User: A phenylalanine at the end of a helix sits amid the binding site on this target, an HNH nuclease domain-containing protein. I have a helical minibinder for it.

Target: MILLNELLNNDYFKGYGMTNDGEIFSFKCQKSDGKSFYYYISETPQYKLKTKYDERGYITVKIKQRTLFIHRLVAIAFIPNTDNKPQVNHINGIKDDNRIENLEWVTNRENREHAIKNNLLDNIPYGVGQYDLEGNLINVFDTCKEALEHLNIKGSSGNIGRCIKGKRKTAYGYIWKSI

Starting binder: SSEELLEEAVDIIKTSKPNKETLEKLFVIYLELYKEDISLYREFIKELAKNENFYDAFLEYLREKIRSQ

Computed backbone of the complex, before any changes:
């Protein structure tokens, strides 16, 4: 459990912690002395805070009156920022995929360049499925280039890419879809 | 090379247990791959995540190293 007041160097976040998976917990307990109620901070997490998506698709958590981005908390905890870059980018463009390997510190310029690159490159989010003409899945590849190499024929992986984009029905005798 | 660093890291993960020595070696490789080759950095983390005990130990080590900076 990572204490948020230590992670953020801010006592405002006392009584809250984060797991390695980016889940946020409160450590606050309610106690009564018979006259009034008051809160104390337990040594153990008491309950998990709910998250919300913001309007852009980022996962957020609210602590008191402040909204925090889970991807930023994960990056602060686990990704060195020696160049003091201001933003955290999702490398695969999937804004709720807050795994450490999918996050990087970027400048505003680098973030815009990454977004443009993703829009200009035809993104195949997971893999390339090879189907026969009856629709049965035959093979799965990481890239169109790998699929072409498997076929062991002269050609362009761009023809497979066009099938995935819906611009062609078939290439090299197969149906191709992203998985 | 970055590919040699990844091969070394995978070997450590597969043949060793998480301890101060192995975690430090992985941390040095982590920093180099993040800096030099984001694709191999991502593969390193994916390989590490296949071993939950090593992954959790490395994340704890990594946090302490970043915090101490």
């Amino acid at each position: 459990m990572i204490l948020l007041n230590e992670l953020l160097n801010n006592d405002y976040f006392k009584g809250y912690g984060m797991t390695n998976d980016g889940e946020i917990f409160s450590f606050k307990c309610q106690k009564s002395d018979g006259k009034s109620f008051y809160y104390y901070i337990s040594e153990t997490p008491q309950y998990k805070l709910k998250t919300k998506y913001d309007e852009r698709g980022y996962i957020t958590v609210k602590i008191k009156q402040r909204t925090l981005f889970i991807h930023r908390l994960v990056a602060i905890a686990f990704i060195p920022n020696t160049d003091n870059k201001p933003q955290v980018n999702h490398i695969n463009g999937i804004k709720d995929d807050n795994r450490i390997e999918n996050l990087e510190w970027v400048t505003n310029r680098e973030n815009r360049e990454h977004a443009i690159k993703n829009n200009l490159l035809d993104n195949i989010p997971y893999g390339v499925g090879q189907y026969d003409l009856e629709g049965n899945l035959i093979n799965v590849f990481d890239t169109c280039k790998e699929a072409l190499e498997h076929l062991n024929i002269k050609g362009s992986s761009g023809n497979i890419g066009r099938c995935i984009k819906g611009k062609r029905k078939t290439a090299y005798g197969y149906i191709w879809k992203s998985i | 090379s970055s590919e040699e660093l990844l091969e070394e890291a995978v070997d450590i993960i597969k043949t060793s247990k998480p301890n101060k020595e192995t975690l430090e070696k992985l941390f040095v490789i982590y920093l180099e791959l993040y800096k030099e080759d984001i694709s191999l950095y991502r593969e390193f983390i994916k390989e590490l995540a296949k071993n939950e005990n090593f992954y959790d130990a490395f994340l704890e080590y990594l946090r302490e190293k970043i915090r101490s900076q």

How should I read your answers?

Reply: Every structure and change in binding here is computed, not measured. Substitutions are always in the binder, and each design builds on the current lead, initially your starting sequence.

User: Tell me whether Y34->H, Y55->R and R63->I affect binding.

Reply: They seem to: predicted binding weakens sharply. In the lead, helix 2's Y34 touches target I79 and hydrogen-bonds to the W105 backbone, while helix 4's Y55 grazes target I100 and R63 meets I2. The variant has no reliable placement, so the cause is unclear.

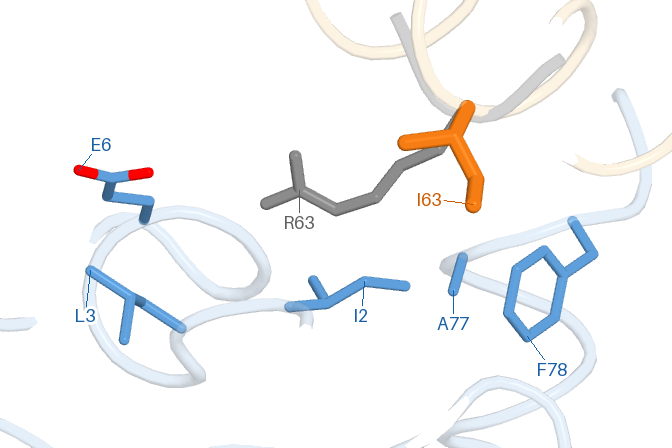
R63->I near target I2, E6 and F78, with the old side chain gray, the new orange and target residues blue. Here and below, any dashes link polar atoms that lie close in one sampled model; only those that persist from model to model count as bonds in the text.

User: Is the effect of E43->V with R63->F positive, negative or null?

Reply: Positive, by prediction, making this the current lead. F63 keeps target I2 and adds L7 and A77, so the ring probably suits this nonpolar patch better than a charged side chain. Position 43, in helix 3, stays off the target, though its contribution isn't isolated.

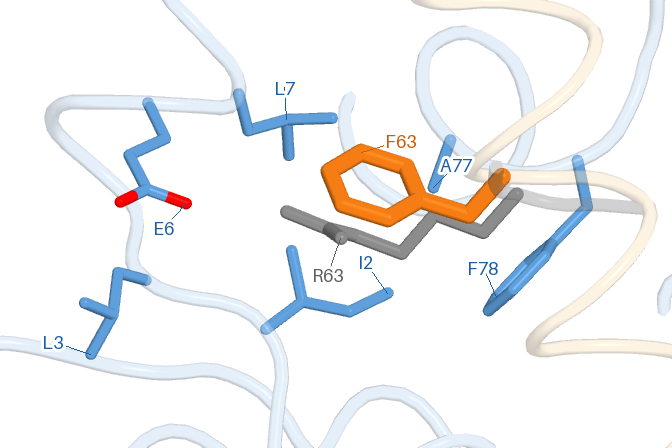
R63->F beside target I2, L7 and A77.

User: Does the A49->K, E60->M variant bind more tightly than the current lead?

Reply: No; predicted binding is much weaker, with no dependable docking. Neither A49 in helix 3 nor E60 in helix 4 steadily touches the target beforehand, so the contacts don't explain it.

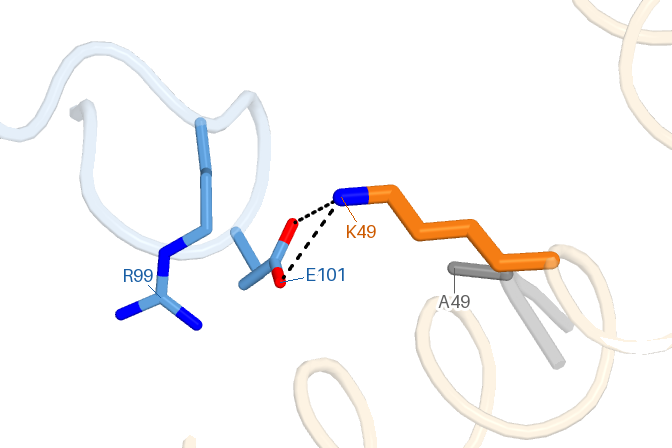
A49->K near target R99 and E101.

User: Would L62->V with R67->K bind less well?

Reply: No, it is expected to bind better, and becomes the current lead. On helix 4, the smaller valine still touches target F78, and lysine keeps arginine's salt bridge to target E6. Unchanged partners leave the gain unexplained.

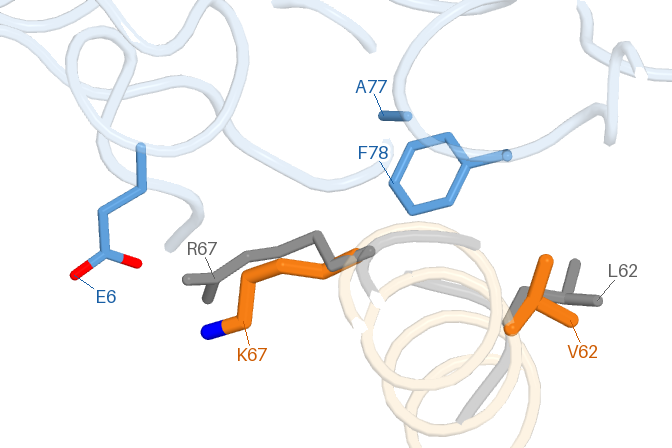
L62->V and R67->K by target E6, A77 and F78, with the old binder laid onto the new pose.

User: I only have budget for improvements. Does Y30->R, R42->Y, F63->L and K67->E qualify?

Reply: It doesn't; predicted binding plunges and the placement becomes uncertain. In the lead, helix 2's Y30 hydrogen-bonds to the target's F78 backbone, helix 3's R42 engages target I91 and E101, and F63 covers the nonpolar patch. Glutamate at 67 could repel target E6, but all four substitutions are suspects.

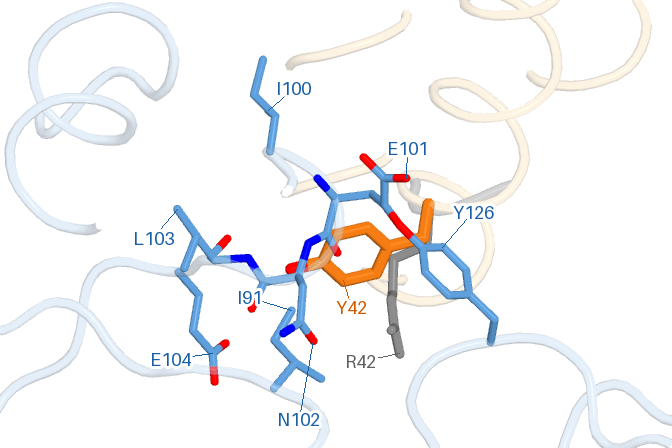
R42->Y near target I91, E101 and E104, laid onto the earlier pose.

User: Determine whether Y55->A with V62->Y retains, exceeds or falls short of the current lead's binding.

Reply: It exceeds it in the prediction and takes over. Where valine reaches only target F78, Y62 also covers A77 and P80, plausibly outweighing the faint I100 contact lost at 55. Binder Y34 trades its backbone hydrogen bond from target W105 to P80, and binder R42 gains a salt bridge to E104.

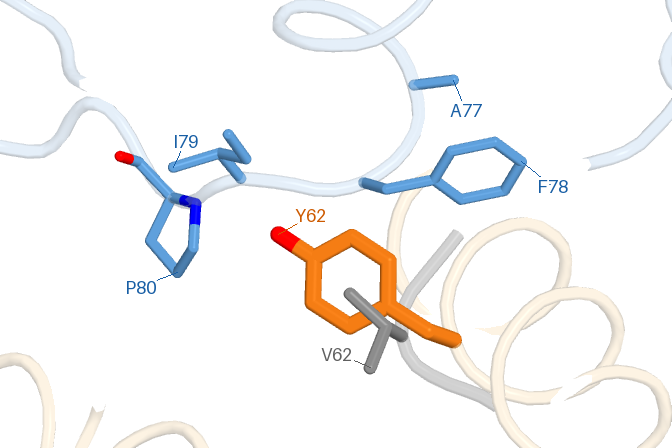
V62->Y beside target A77, F78 and P80.

User: Do R42->W, Y62->F, F63->Y and K67->Y affect binding?

Reply: They seem to: modelled binding falls steeply, leaving no trustworthy pose. Aromatics at 42 and 67 cannot form the salt bridges to target E104 and E6, which may matter. Removing a hydroxyl at 62 and adding one at 63 can't be judged separately.

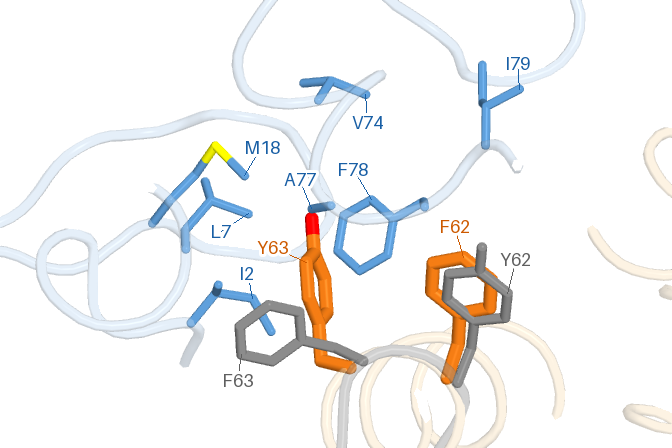
F63->Y and Y62->F near target I2, L7 and F78, laid onto the earlier pose.

User: Is the effect of S39->A with E60->M positive, negative or null?

Reply: Null, as predicted, so the lead stays. Position 39 in helix 3 remains off the target. M60 rests against target I2 where glutamate only brushes M1 and N20, without evident benefit.

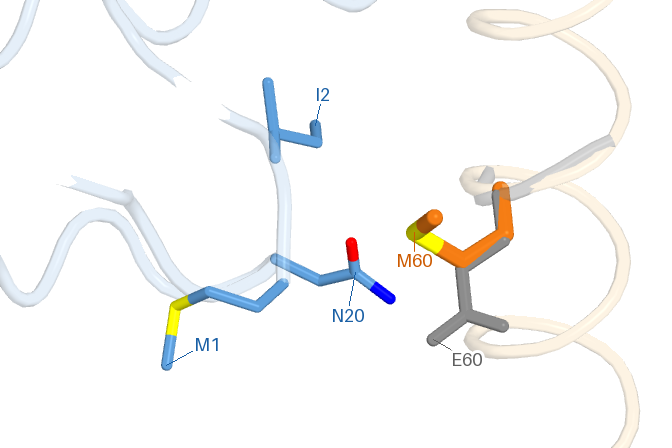
E60->M near target M1, I2 and N20.

User: Does E3->V, E4->A, I38->R and A55->Y bind more tightly?

Reply: Yes, it is predicted to, and becomes the current lead. The contacts don't say why. Helix 1's positions 3 and 4 stay off the target, Y55 only grazes target I100, and the previously idle loop position 38 now puts a positive charge near target K85. Binder D56 also loses a backbone hydrogen bond to target N20.

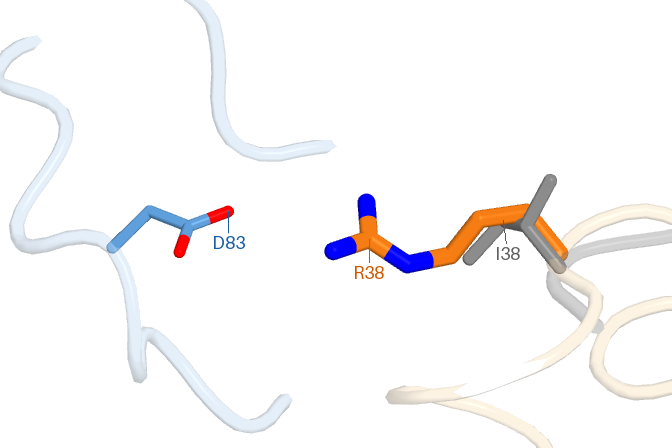
I38->R near target D83.

User: Would L59->M with Y62->V bind less well?

Reply: Yes, far less well in the model. On helix 4, M59 keeps leucine's target partners N20, F78 and I100, but V62 gives up A77 and P80. The binder shifts, losing Y34's hold on target P80 and R42's bridge to E104. Valine serves in an earlier lead, but tyrosine's broader coverage seems preferable, though M59 may share the blame.

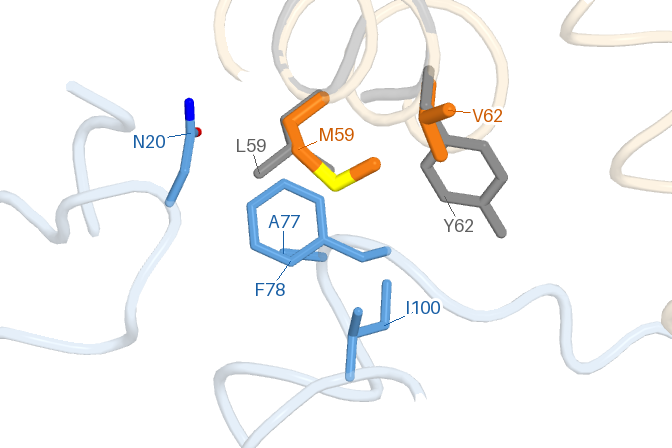
L59->M and Y62->V by target N20, A77, F78 and I100, with the old binder laid onto the new pose.

User: Does I45->M, N51->Y and E60->M qualify for my budget?

Reply: It qualifies; predicted binding goes up, giving a new current lead. Helix 3's M45 keeps target I100 but leaves E101, M60 reaches target I2, and loop position 51 stays clear. Binder Y34 now hydrogen-bonds to target T82, and binder R38 no longer sits near K85. These adjustments may help, but no single substitution earns the credit.

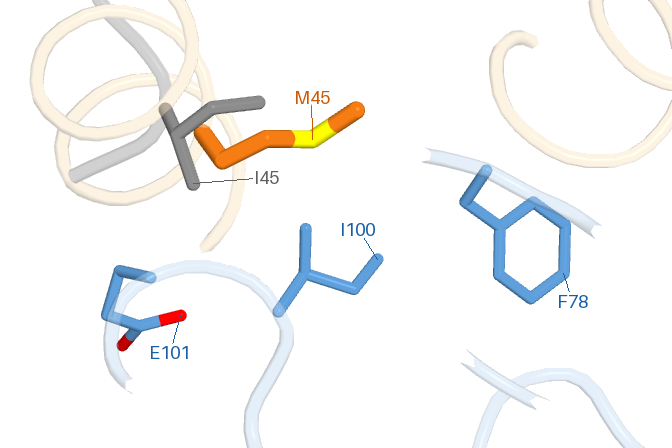
I45->M near target F78, I100 and E101.

User: Does R42->K, D56->I, L59->I and F63->K retain, exceed or fall short of the lead's binding?

Reply: It falls far short in the prediction, with no credible placement. Isoleucine at 56, in helix 4, lacks aspartate's side-chain hydrogen bond to target N20, and K63 brings charge to target I2 and L7. Either could hurt, as could reshaping the contacts of R42 and L59.

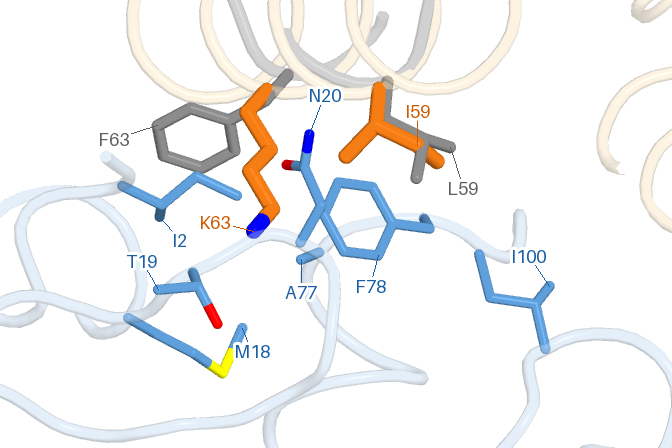
F63->K and L59->I near target I2, N20 and F78, laid onto the earlier pose.

User: Tell me whether R42->H, D56->N and F63->D affect binding.

Reply: They seem to: predicted binding drops heavily and the docking is unresolved. Asparagine could still bond to target N20, but histidine is shorter than the arginine bridging to target E104 and mostly uncharged. Aspartate at 63 would replace nonpolar contact with a negative charge near target E6.

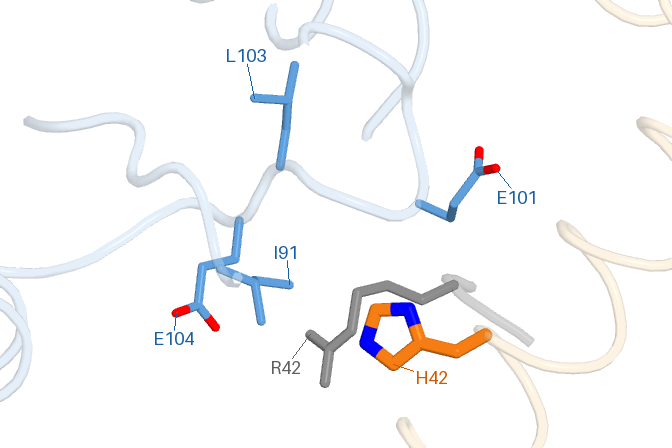
R42->H near target I91, E101 and E104, laid onto the earlier pose.

User: Is the effect of Y30->W, R42->Y and F63->N positive, negative or null?

Reply: Strongly negative, by prediction, with no settled pose. W30 lacks tyrosine's hydroxyl for the target's F78 backbone, Y42 lacks the charge for target E104, and N63 is small and polar for target I2 and L7. Any could contribute.

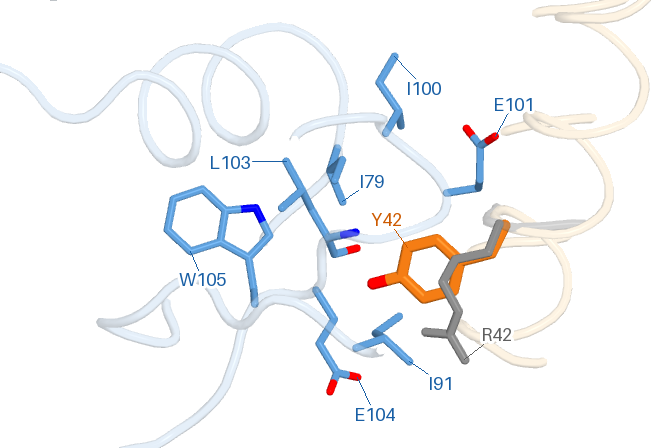
R42->Y near target I91, E101 and E104, laid onto the earlier pose.

User: Does D56->E with F63->A bind more tightly?

Reply: No; computed binding is far weaker. A63 keeps target I2 but loses E6 and L7. E56 preserves the hydrogen bonds to target N20 yet approaches the like-charged D21, and binder Y34 lets go of target T82. Lost coverage and repulsion are both plausible causes.

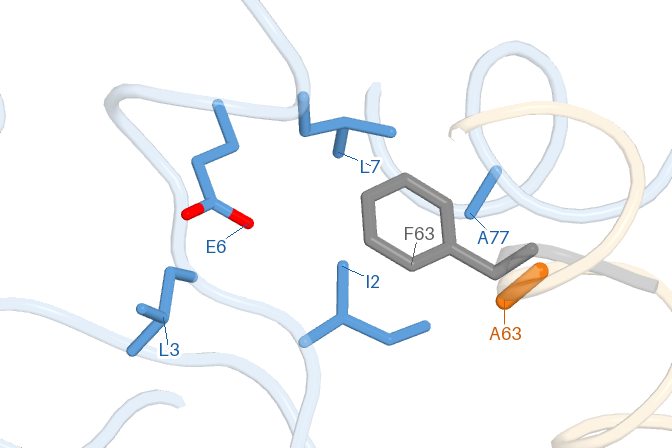
F63->A near target I2, E6 and L7.

User: Would T22->L, Y41->F, L59->M and K67->R bind less well?

Reply: Yes, much less well by prediction, and its position is uncertain. In the lead, helix 3's Y41 touches target I79 and hydrogen-bonds to the L103 backbone, a bond phenylalanine's ring cannot make. That loss or M59 seems likeliest, since helix 2's T22 is off the target and R67 bridges to target E6 in earlier leads.

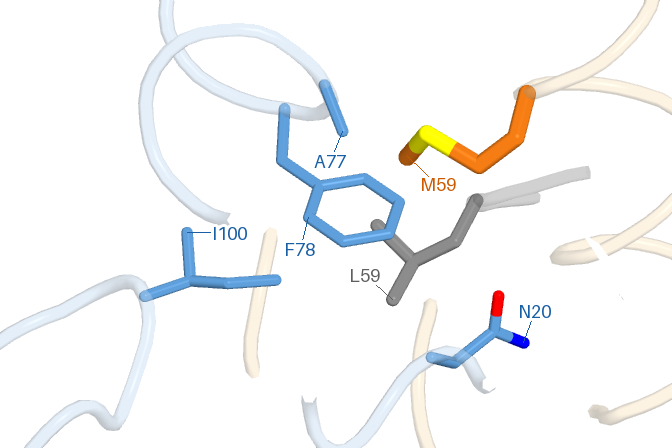
L59->M near target N20, F78 and I100.

User: Does Y41->R with L59->Y qualify for my budget?

Reply: It doesn't; expected binding goes far down, without a reliable pose. R41 replaces the ring against target I79 with a flexible, charged chain, and Y59 may be too bulky for leucine's place among target N20, F78 and I100.

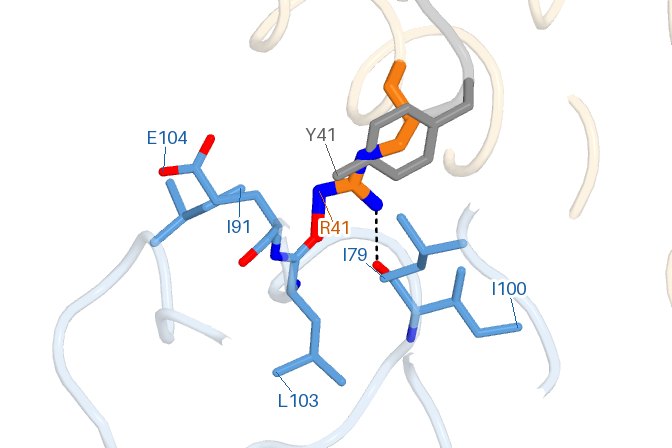
Y41->R near target I79 and L103, laid onto the earlier pose.

User: Which design is best overall, and what does this target want?

Reply: The best is the lead that introduces I45->M, N51->Y and E60->M. It has a confidently modelled interface and is predicted to bind far better than the start.

Final binder: SSVALLEEAVDIIKTSKPNKETLEKLFVIYLELYKEDRSLYRVFMKELAKYENFYDAFLMYYFEKIKSQ

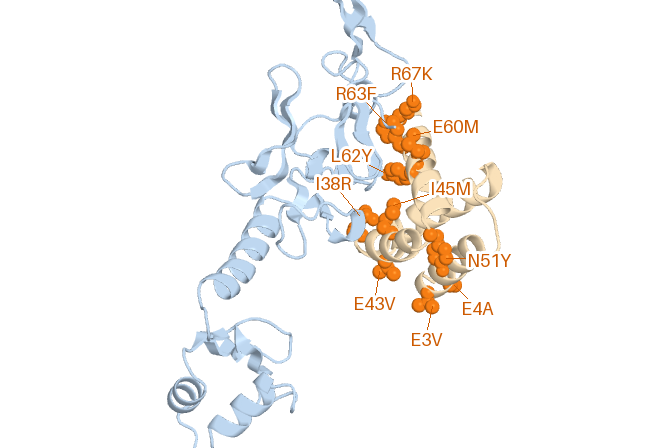
The final complex, target pale blue and binder pale orange, with side chains that differ from the start as orange spheres.

The predictions favor nonpolar coverage around target F78 and the target's N-terminus, supplied by the binder's helix 4: leucine at 59, tyrosine at 62 across A77, F78 and P80, and phenylalanine at 63 against I2 and L7. Binder methionines at 45 and 60 touch target I100 and I2, with less evidence that they matter.

Around that core, they favor hydrogen bonds from binder Y30, Y34 and Y41 to the target backbone at F78, T82 and L103, and from binder D56 to target N20. Positive side chains suit the acidic rim: binder R42 pairs with target E104, K67 with E6 and, in the final model, R38 with D83.

They disfavor designs that shrink 63 or make it polar, replace R42 or L59, exchange those tyrosines, or bring negative charge toward target E6 or D21. Since substitutions always come in groups, these are cautions rather than verdicts on single residues.